# Recognizing a charged and aromatic surface on a Pyrobaculum Mrr domain protein

A surface that mixes aromatic rings with both kinds of charge poses a double problem: a partner must cover the rings and compensate the charges it takes out of water. Such a site, on a restriction endonuclease type IV Mrr domain-containing protein from Pyrobaculum, was the target of a 90-residue minibinder. All structures and binding outcomes here were computed, not measured.

Target sequence: MCIREIAVKSFLEGDKSSAECLTALGILDRGEPLTRSYVLYKALKMGIPVSSYIKKLNWYEFEEYIRYVFSEYGFNTSSNVRLECDGGAEFDIIAWSREVAFVIEAKKWKGGGRWAEVAQRHLKKVARCVGKLLAFSPSIVPIVVTSTDASLISSGVAVVPAWKIGSFLASFNDFKNQVAVFR

Starting binder: MKEIALEKILQFIKDKYGEEIESYEAYMAEPEDDDEDEIIFLLRVYLENDDKPRYLLAFVDEDGEIEDFESISEDEFEEFKEKYKPKEFE

Folding the sequences together gives this model.
Amino acid sequence: MCIREIAVKSFLEGDKSSAECLTALGILDRGEPLTRSYVLYKALKMGIPVSSYIKKLNWYEFEEYIRYVFSEYGFNTSSNVRLECDGGAEFDIIAWSREVAFVIEAKKWKGGGRWAEVAQRHLKKVARCVGKLLAFSPSIVPIVVTSTDASLISSGVAVVPAWKIGSFLASFNDFKNQVAVFR
Amino acid sequence: MKEIALEKILQFIKDKYGEEIESYEAYMAEPEDDDEDEIIFLLRVYLENDDKPRYLLAFVDEDGEIEDFESISEDEFEEFKEKYKPKEFE
Repeated sequence: MCIREIAVKSFLEGDKSSAECLTALGILDRGEPLTRSYVLYKALKMGIPVSSYIKKLNWYEFEEYIRYVFSEYGFNTSSNVRLECDGGAEFDIIAWSREVAFVIEAKKWKGGGRWAEVAQRHLKKVARCVGKLLAFSPSIVPIVVTSTDASLISSGVAVVPAWKIGSFLASFNDFKNQVAVFR
Repeated sequence: MKEIALEKILQFIKDKYGEEIESYEAYMAEPEDDDEDEIIFLLRVYLENDDKPRYLLAFVDEDGEIEDFESISEDEFEEFKEKYKPKEFE
């Protein structure tokens, strides 16, 4: 017998036999990726309460999850982007559309209470690289995506829980005067 | 325990970038008082396909688990070395 929350949790904990239930329950279609990041993305999109499992993803899986969410909202994505600004810079994820590029610092860690410092360093790095970043889009917005519950704006940088990316994007126009936007 | 933390950091770097590490320099600082209980690692790393080093900052807890990690500029790397005055870790 297949139950949505149990099947998803079992799969995320490493029980590959639960994959049959994911298909039977309509969580995955045949041919879709059978990976933790994709299953977690699909489950959260369907409202299954497994956001706590984001912390169990490794870094590659966490980046994949973020990219899946941004792609759902129509963004192109790239990870580990090195740019030749003064002194060089590397960005975890850039997610861009014709109108805006979100430059994303990904923070998977359980103990990240230093949001002001993280935000300030990310802001400075983006500001240093604006000339190169404008190749992606006419507006550049630095953000931090975290695996924690932290949700705030610090130094003009939004800190967004990874499972709240969708609501962040949907409401972005309501608070975009509170965040740093580079042109 | 600190060797285990460095091993975890190096493995994380390989996982993140999908490349082997050709060489690295690691520096470690411990807090002097109880206000800060994190161990700080600063790394200058060449991956197998790099022409230029990567400068990396990692914070770890007492158990050697990574609490924070980010790539930084060379200038920031030198600033953190001045701020934390770390010792080279081998």

At the start, the binder's first helix met the target's Trp59, Trp109 and an acidic patch, while its fourth strand ran past the target's Lys107 and Arg121. Each variant was made from, and compared with, the best design so far.

## Phe12→Tyr + Lys52→Tyr + Ile66→Met

These mutations made predicted binding essentially no different. Tyr12 still touched both target tryptophans, and Met66 kept the contact with Trp109. Loop residue 52 traded a salt bridge to target Glu84 for packing against Arg82.

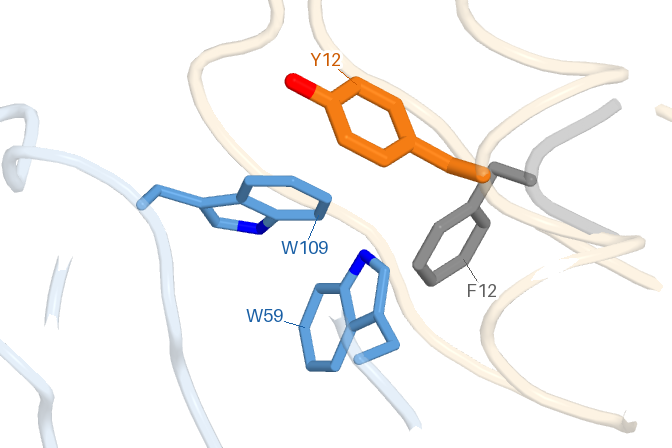
Phe12→Tyr beside target Trp59 and Trp109, with the old side chain gray, the new one orange and target residues blue. The close-ups each come from a single predicted structure, whose polar contacts are dashed; some don't hold up in repeat predictions, and the text doesn't count them.

## Ile66→Asp

With Ile66→Asp introduced, the predicted verdict was no change. This loop position largely lost contact with target Trp109, but binder Glu38 reached that ring and Phe69 reached target Trp59, perhaps compensating.

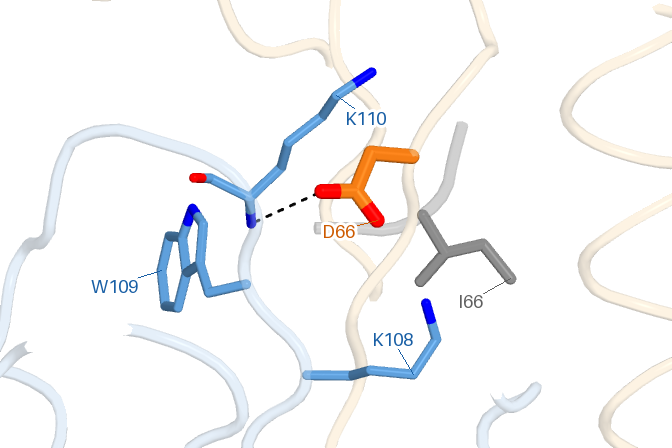
Ile66→Asp near target Trp109 and Lys110, with the old binder laid onto the new pose.

## Ile40→Lys + Lys52→Arg + Leu57→Tyr + Asp75→Asn

This variant's predicted affinity came out even. Arg52 preserved the salt bridge to target Glu84 and lay against Arg82, adding contact but also bringing like charges together. The other positions made little or no contact.

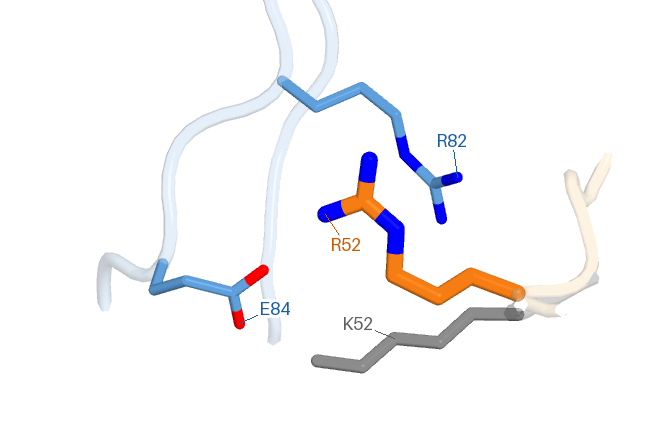
Lys52→Arg near target Arg82 and Glu84, with the old binder laid onto the new pose.

## Phe12→Val

Judged against the best design so far, the Phe12→Val variant's predicted hold was firmer. The smaller side chain, in the first helix, still touched target Trp59 and Trp109. Binder Phe69 now reached Trp59, and the backbone of binder Lys52 hydrogen-bonded to target Arg82, although some contacts elsewhere lapsed. Removing bulk may have let the surfaces settle together. Val12 was carried forward.

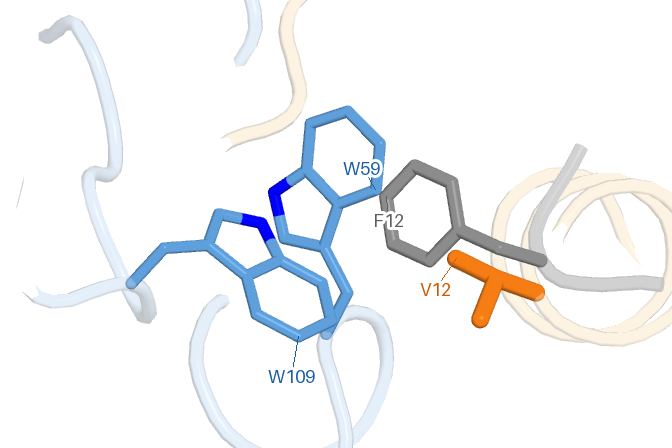
Phe12→Val beside target Trp59 and Trp109.

## Glu67→Ala

Glu67→Ala left the modelled complex about as stable. This fourth-strand residue only grazed target Trp109 and Lys110 before and after, suggesting that its carboxylate contributed little.

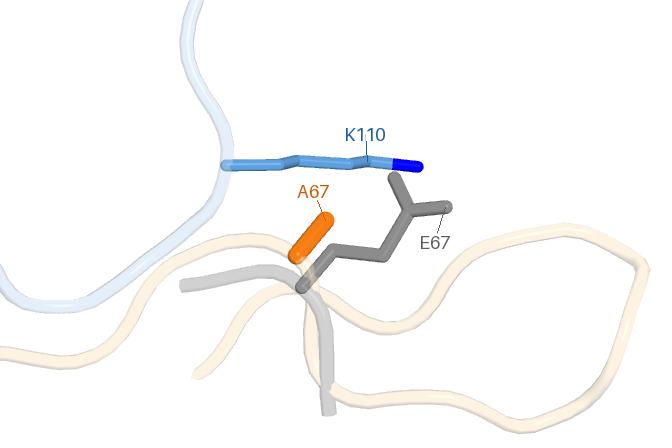
Glu67→Ala near target Lys110.

## Tyr27→Phe + Ile40→Lys + Lys52→Arg

With these mutations, the binder was expected to bind about as well as before. Strand positions 27 and 40 stayed clear of the target. Arg52 kept the bridge to target Glu84 but lay against Arg82 in place of the backbone hydrogen bond.

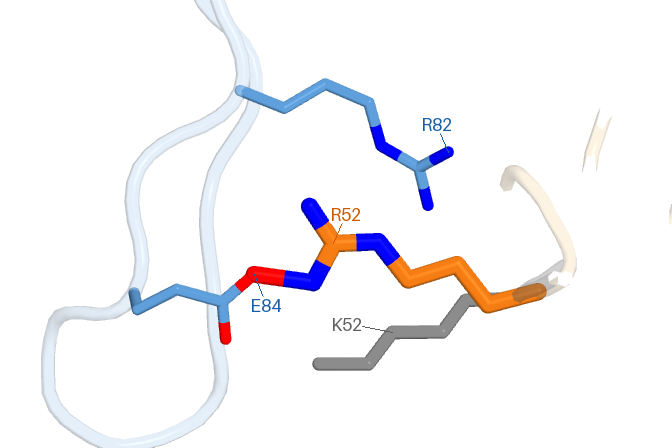
Lys52→Arg beside target Arg82 and Glu84.

## Lys16→Arg + Glu38→Gln + Arg54→Pro + Asp68→Gly

This combination made no real difference to predicted binding, although the pose shifted. Pro54 and Gly68 gave up salt bridges to target Glu90 and Lys107 respectively, and Gln38 reduced a bridge with target Arg114 to a hydrogen bond. Arg16 retained lysine's bridges to target Glu63 and Asp92 and added Glu90, possibly offsetting the losses.

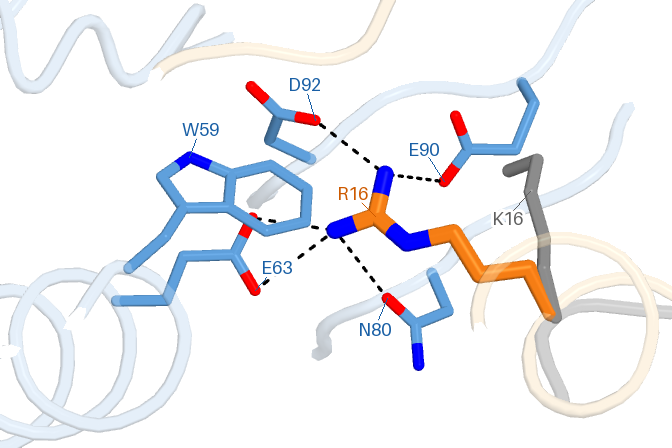
Lys16→Arg among target Glu63, Glu90 and Asp92, with the old binder laid onto the new pose.

## Tyr27→Phe + Glu38→Tyr + Lys52→Arg + Ile66→Val

When these were introduced, the computed verdict was no change. Tyr38 lost the salt bridge to target Arg114, Val66 fell short of target Trp109, and Arg52 behaved as before. New contacts, from binder Asp15 to target Asn58 and binder Asp68 to target Lys107, may have balanced this.

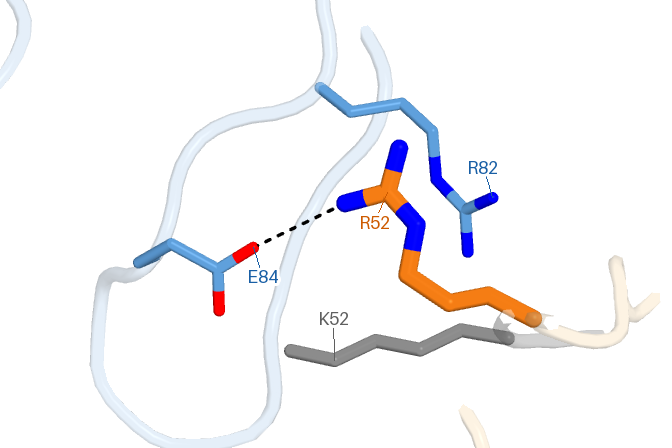
Lys52→Arg next to target Arg82 and Glu84.

## Lys16→Tyr + Ser71→Ala + Ser73→Gln + Asp75→Ser

This variant's predicted affinity came out far behind. In the first helix, Lys16 had paired with target Glu63 and Asp92. Tyr16 hydrogen-bonded to Asp92 but could neutralize neither acid, the likeliest cause among the four mutations. New hydrogen bonds from Ala71's backbone to target Lys125 and from Gln73 to target Arg128 did not make up the difference.

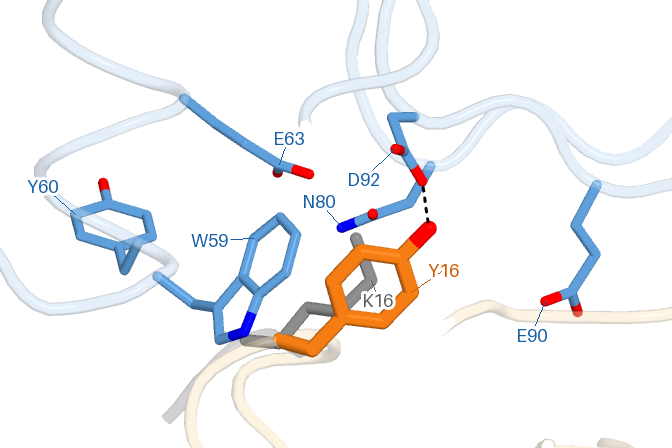
Lys16→Tyr among target Trp59, Glu63, Asn80 and Asp92.

## Gly18→Gln + Glu74→Gln + Glu76→Arg + Phe80→His

Against the best design so far, this variant's predicted hold was firmer. Gln18 gave a previously unengaged loop position a side chain to lay against target Tyr60. In the second helix, Gln74 met target Gly87 and formed a backbone hydrogen bond with Gly88. Arg76 brought like charge near target Arg121, and His80 made no lasting contact. The glutamines offered the plainest explanation, though neither was tested alone. All four were kept.

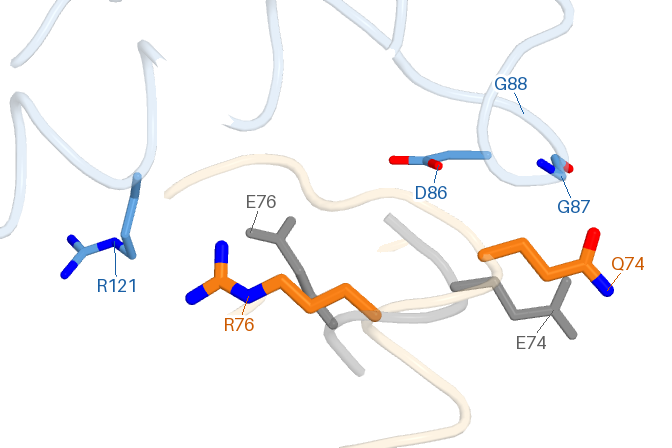
Glu74→Gln and Glu76→Arg near target Gly87, Gly88 and Arg121.

## Asp15→Asn + Phe41→Trp + Ser71→Ala

Together these stabilized the modelled complex. In the first helix, Asp15 had only brushed target Tyr60, whereas Asn15 hydrogen-bonded to target Asn58 and the backbone of Trp59 and Tyr60. An amide can donate as well as accept hydrogen bonds, which plausibly suited this spot. Ala71 exchanged serine's hydrogen bonds with target Glu90 and Lys125 for packing against Glu90, while Trp41 stayed off the interface. All three were carried forward, their separate shares unresolved.

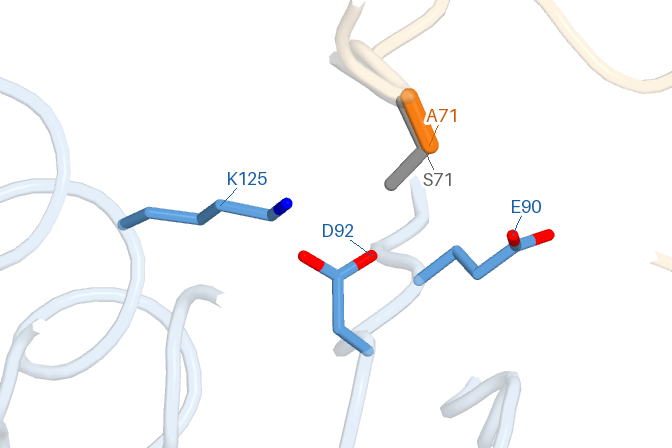
Ser71→Ala near target Glu90, Asp92 and Lys125.

## Lys52→Arg + Phe69→Leu + Gln74→Lys

As for this set, the binder was predicted to bind worse. In the fourth strand, Phe69 had spanned both target tryptophans, but Leu69 scarcely reached Trp59, and binder Val12 and Ile66 also left Trp109. Arg52 lost the bridge to target Glu84, and Lys74 made no lasting contact. Since Arg52 had been tolerated in earlier combinations, the missing ring seemed the stronger suspect.

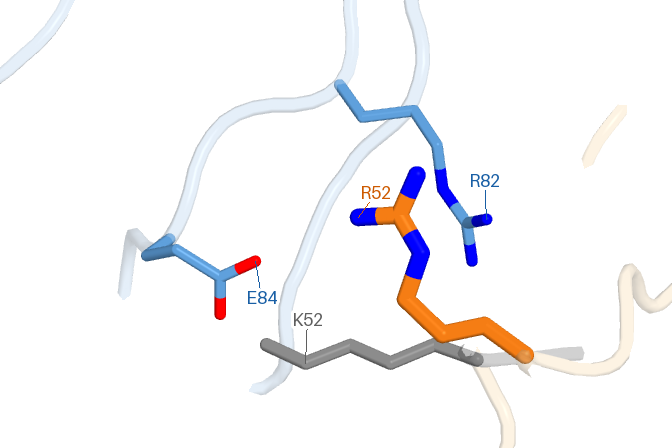
Lys52→Arg with target Arg82 and Glu84.

## Asn15→Asp + Gln18→Gly + Asp50→Glu + Asp68→Phe

These mutations made predicted binding much weaker. Asp15 lost the amide's hydrogen bonds, and Gly18 lost contact with target Tyr60. Phe68 reached target Trp109 but surrendered the salt bridge to Lys107, as did binder Glu70. Glu50 preserved the bridge to target Arg82. The damage may have been cumulative.

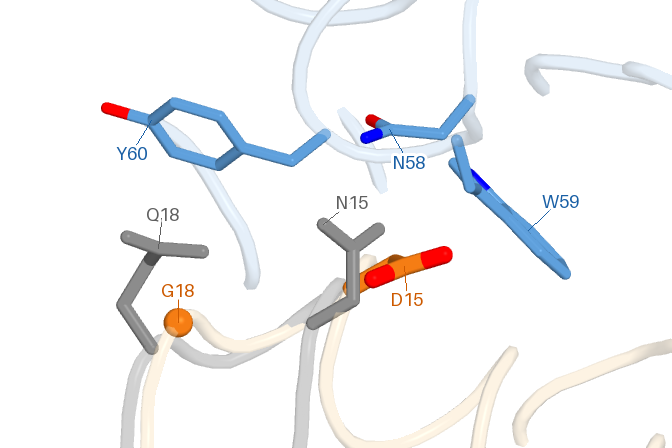
Asn15→Asp and Gln18→Gly beside target Asn58, Trp59 and Tyr60.

## Ile9→Val + Asn15→Asp + Ile66→Val + Phe69→Leu

With these introduced, the predicted verdict was impairment. Asp15 again forfeited the amide's hydrogen bonds. Leu69 touched target Trp59, but it, Val66 and Val12 all lost target Trp109. Position 9 remained off the interface. Either the polar or the aromatic losses could have been responsible.

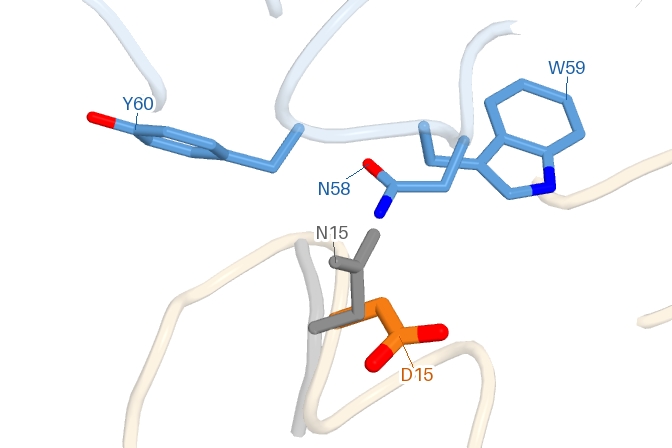
Asn15→Asp near target Asn58, Trp59 and Tyr60.

## Lys52→Met

The predicted affinity of the Lys52→Met variant came out even. Methionine gave up the bridge to target Glu84 but kept the backbone hydrogen bond to Arg82 and nestled against that residue, so the charge appeared dispensable.

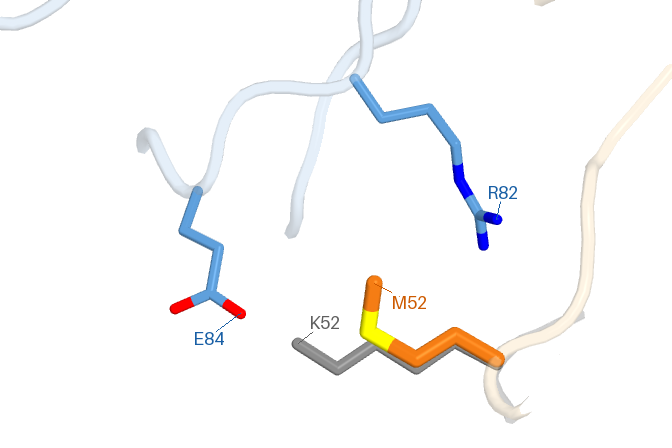
Lys52→Met beside target Arg82 and Glu84.

## Glu67→Ala

Judged against the best design so far, Glu67→Ala, now in a later background, gave a predicted hold neither firmer nor looser. Glancing contacts gave way to a backbone hydrogen bond with target Gly111, without evident benefit.

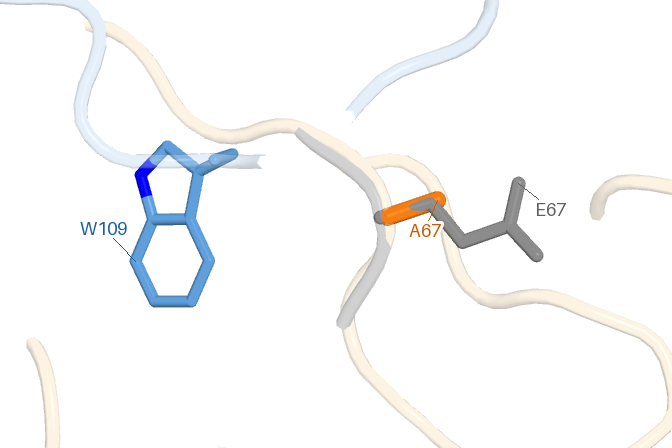
Glu67→Ala near target Trp109.

## Lys16→Glu + Tyr17→Phe + Glu67→Met

This combination greatly destabilized the predicted complex. The variant could not be placed reliably, so its contacts were unknown. Glu16 would have set an acid against target Glu63 and Asp92, and Phe17 lacked the hydroxyl that had hydrogen-bonded to target Glu90. Position 67 had been peripheral, making charge reversal the most plausible cause.

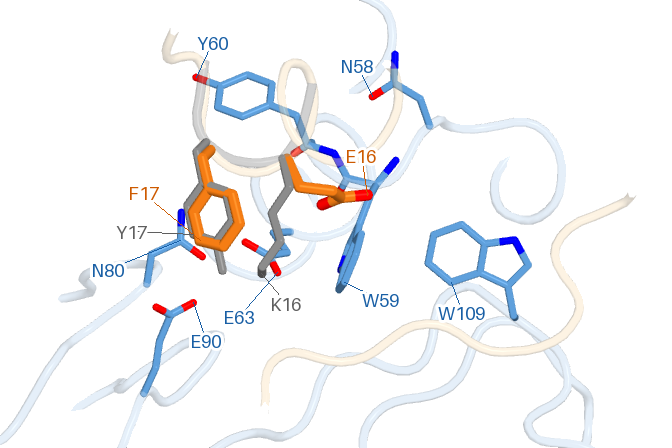
Lys16→Glu and Tyr17→Phe near target Glu63, Asn80 and Glu90, with the variant laid onto the earlier design's pose.

## Asp37→Pro

As for Asp37→Pro, the binder was expected to bind about as well as before. Neither residue at this loop position made sustained contact with the target.

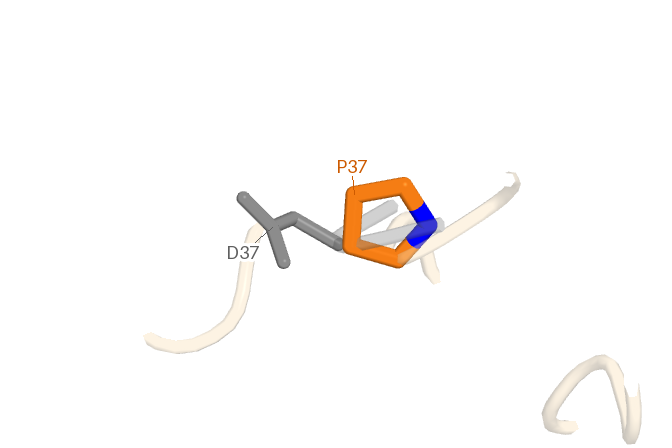
Asp37→Pro, with no target residue close enough to be drawn.

## The resulting design

The best design overall carried Phe12→Val + Asp15→Asn + Gly18→Gln + Phe41→Trp + Ser71→Ala + Glu74→Gln + Glu76→Arg + Phe80→His. It was predicted to bind far better than the start, with a confidently modelled interface.

Final binder: MKEIALEKILQVIKNKYQEEIESYEAYMAEPEDDDEDEIIWLLRVYLENDDKPRYLLAFVDEDGEIEDFEAISQDRFEEHKEKYKPKEFE

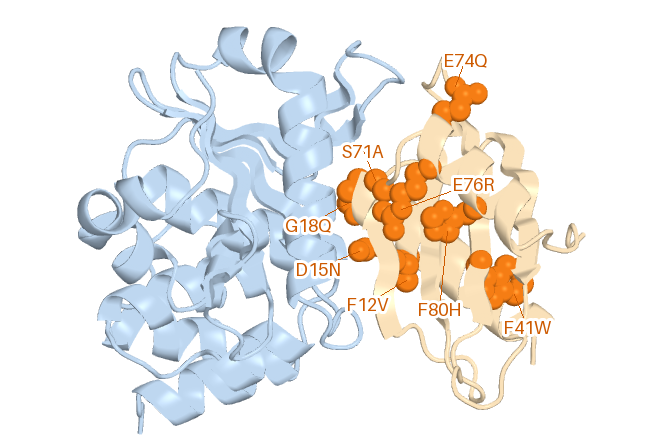
The final complex, with the target pale blue, the binder pale orange and side chains that differ from the start as orange spheres.

## What the target asks of a binder

The predictions favored a positive side chain at binder position 16, facing target Glu63 and Asp92, with Tyr17 hydrogen-bonding to target Glu90. Over the target's Trp59 and Trp109 they favored compact valine at 12, the only gain traced to a single mutation, and an aromatic ring at 69. Along target Asn58 to Tyr60 they favored neutral amides at binder positions 15 and 18.

Around this core, binder acids at 50, 68, 70 and 75 paired with the target's Arg82, Lys107, Arg121 and Arg128 respectively, though not all appeared essential. Binder positions 37, 52, 66 and 67 tolerated substitution.

The predictions argued against removing or reversing the charge at 16, returning an acid to 15, or shrinking 69 to leucine, although each warning rested on variants with several mutations.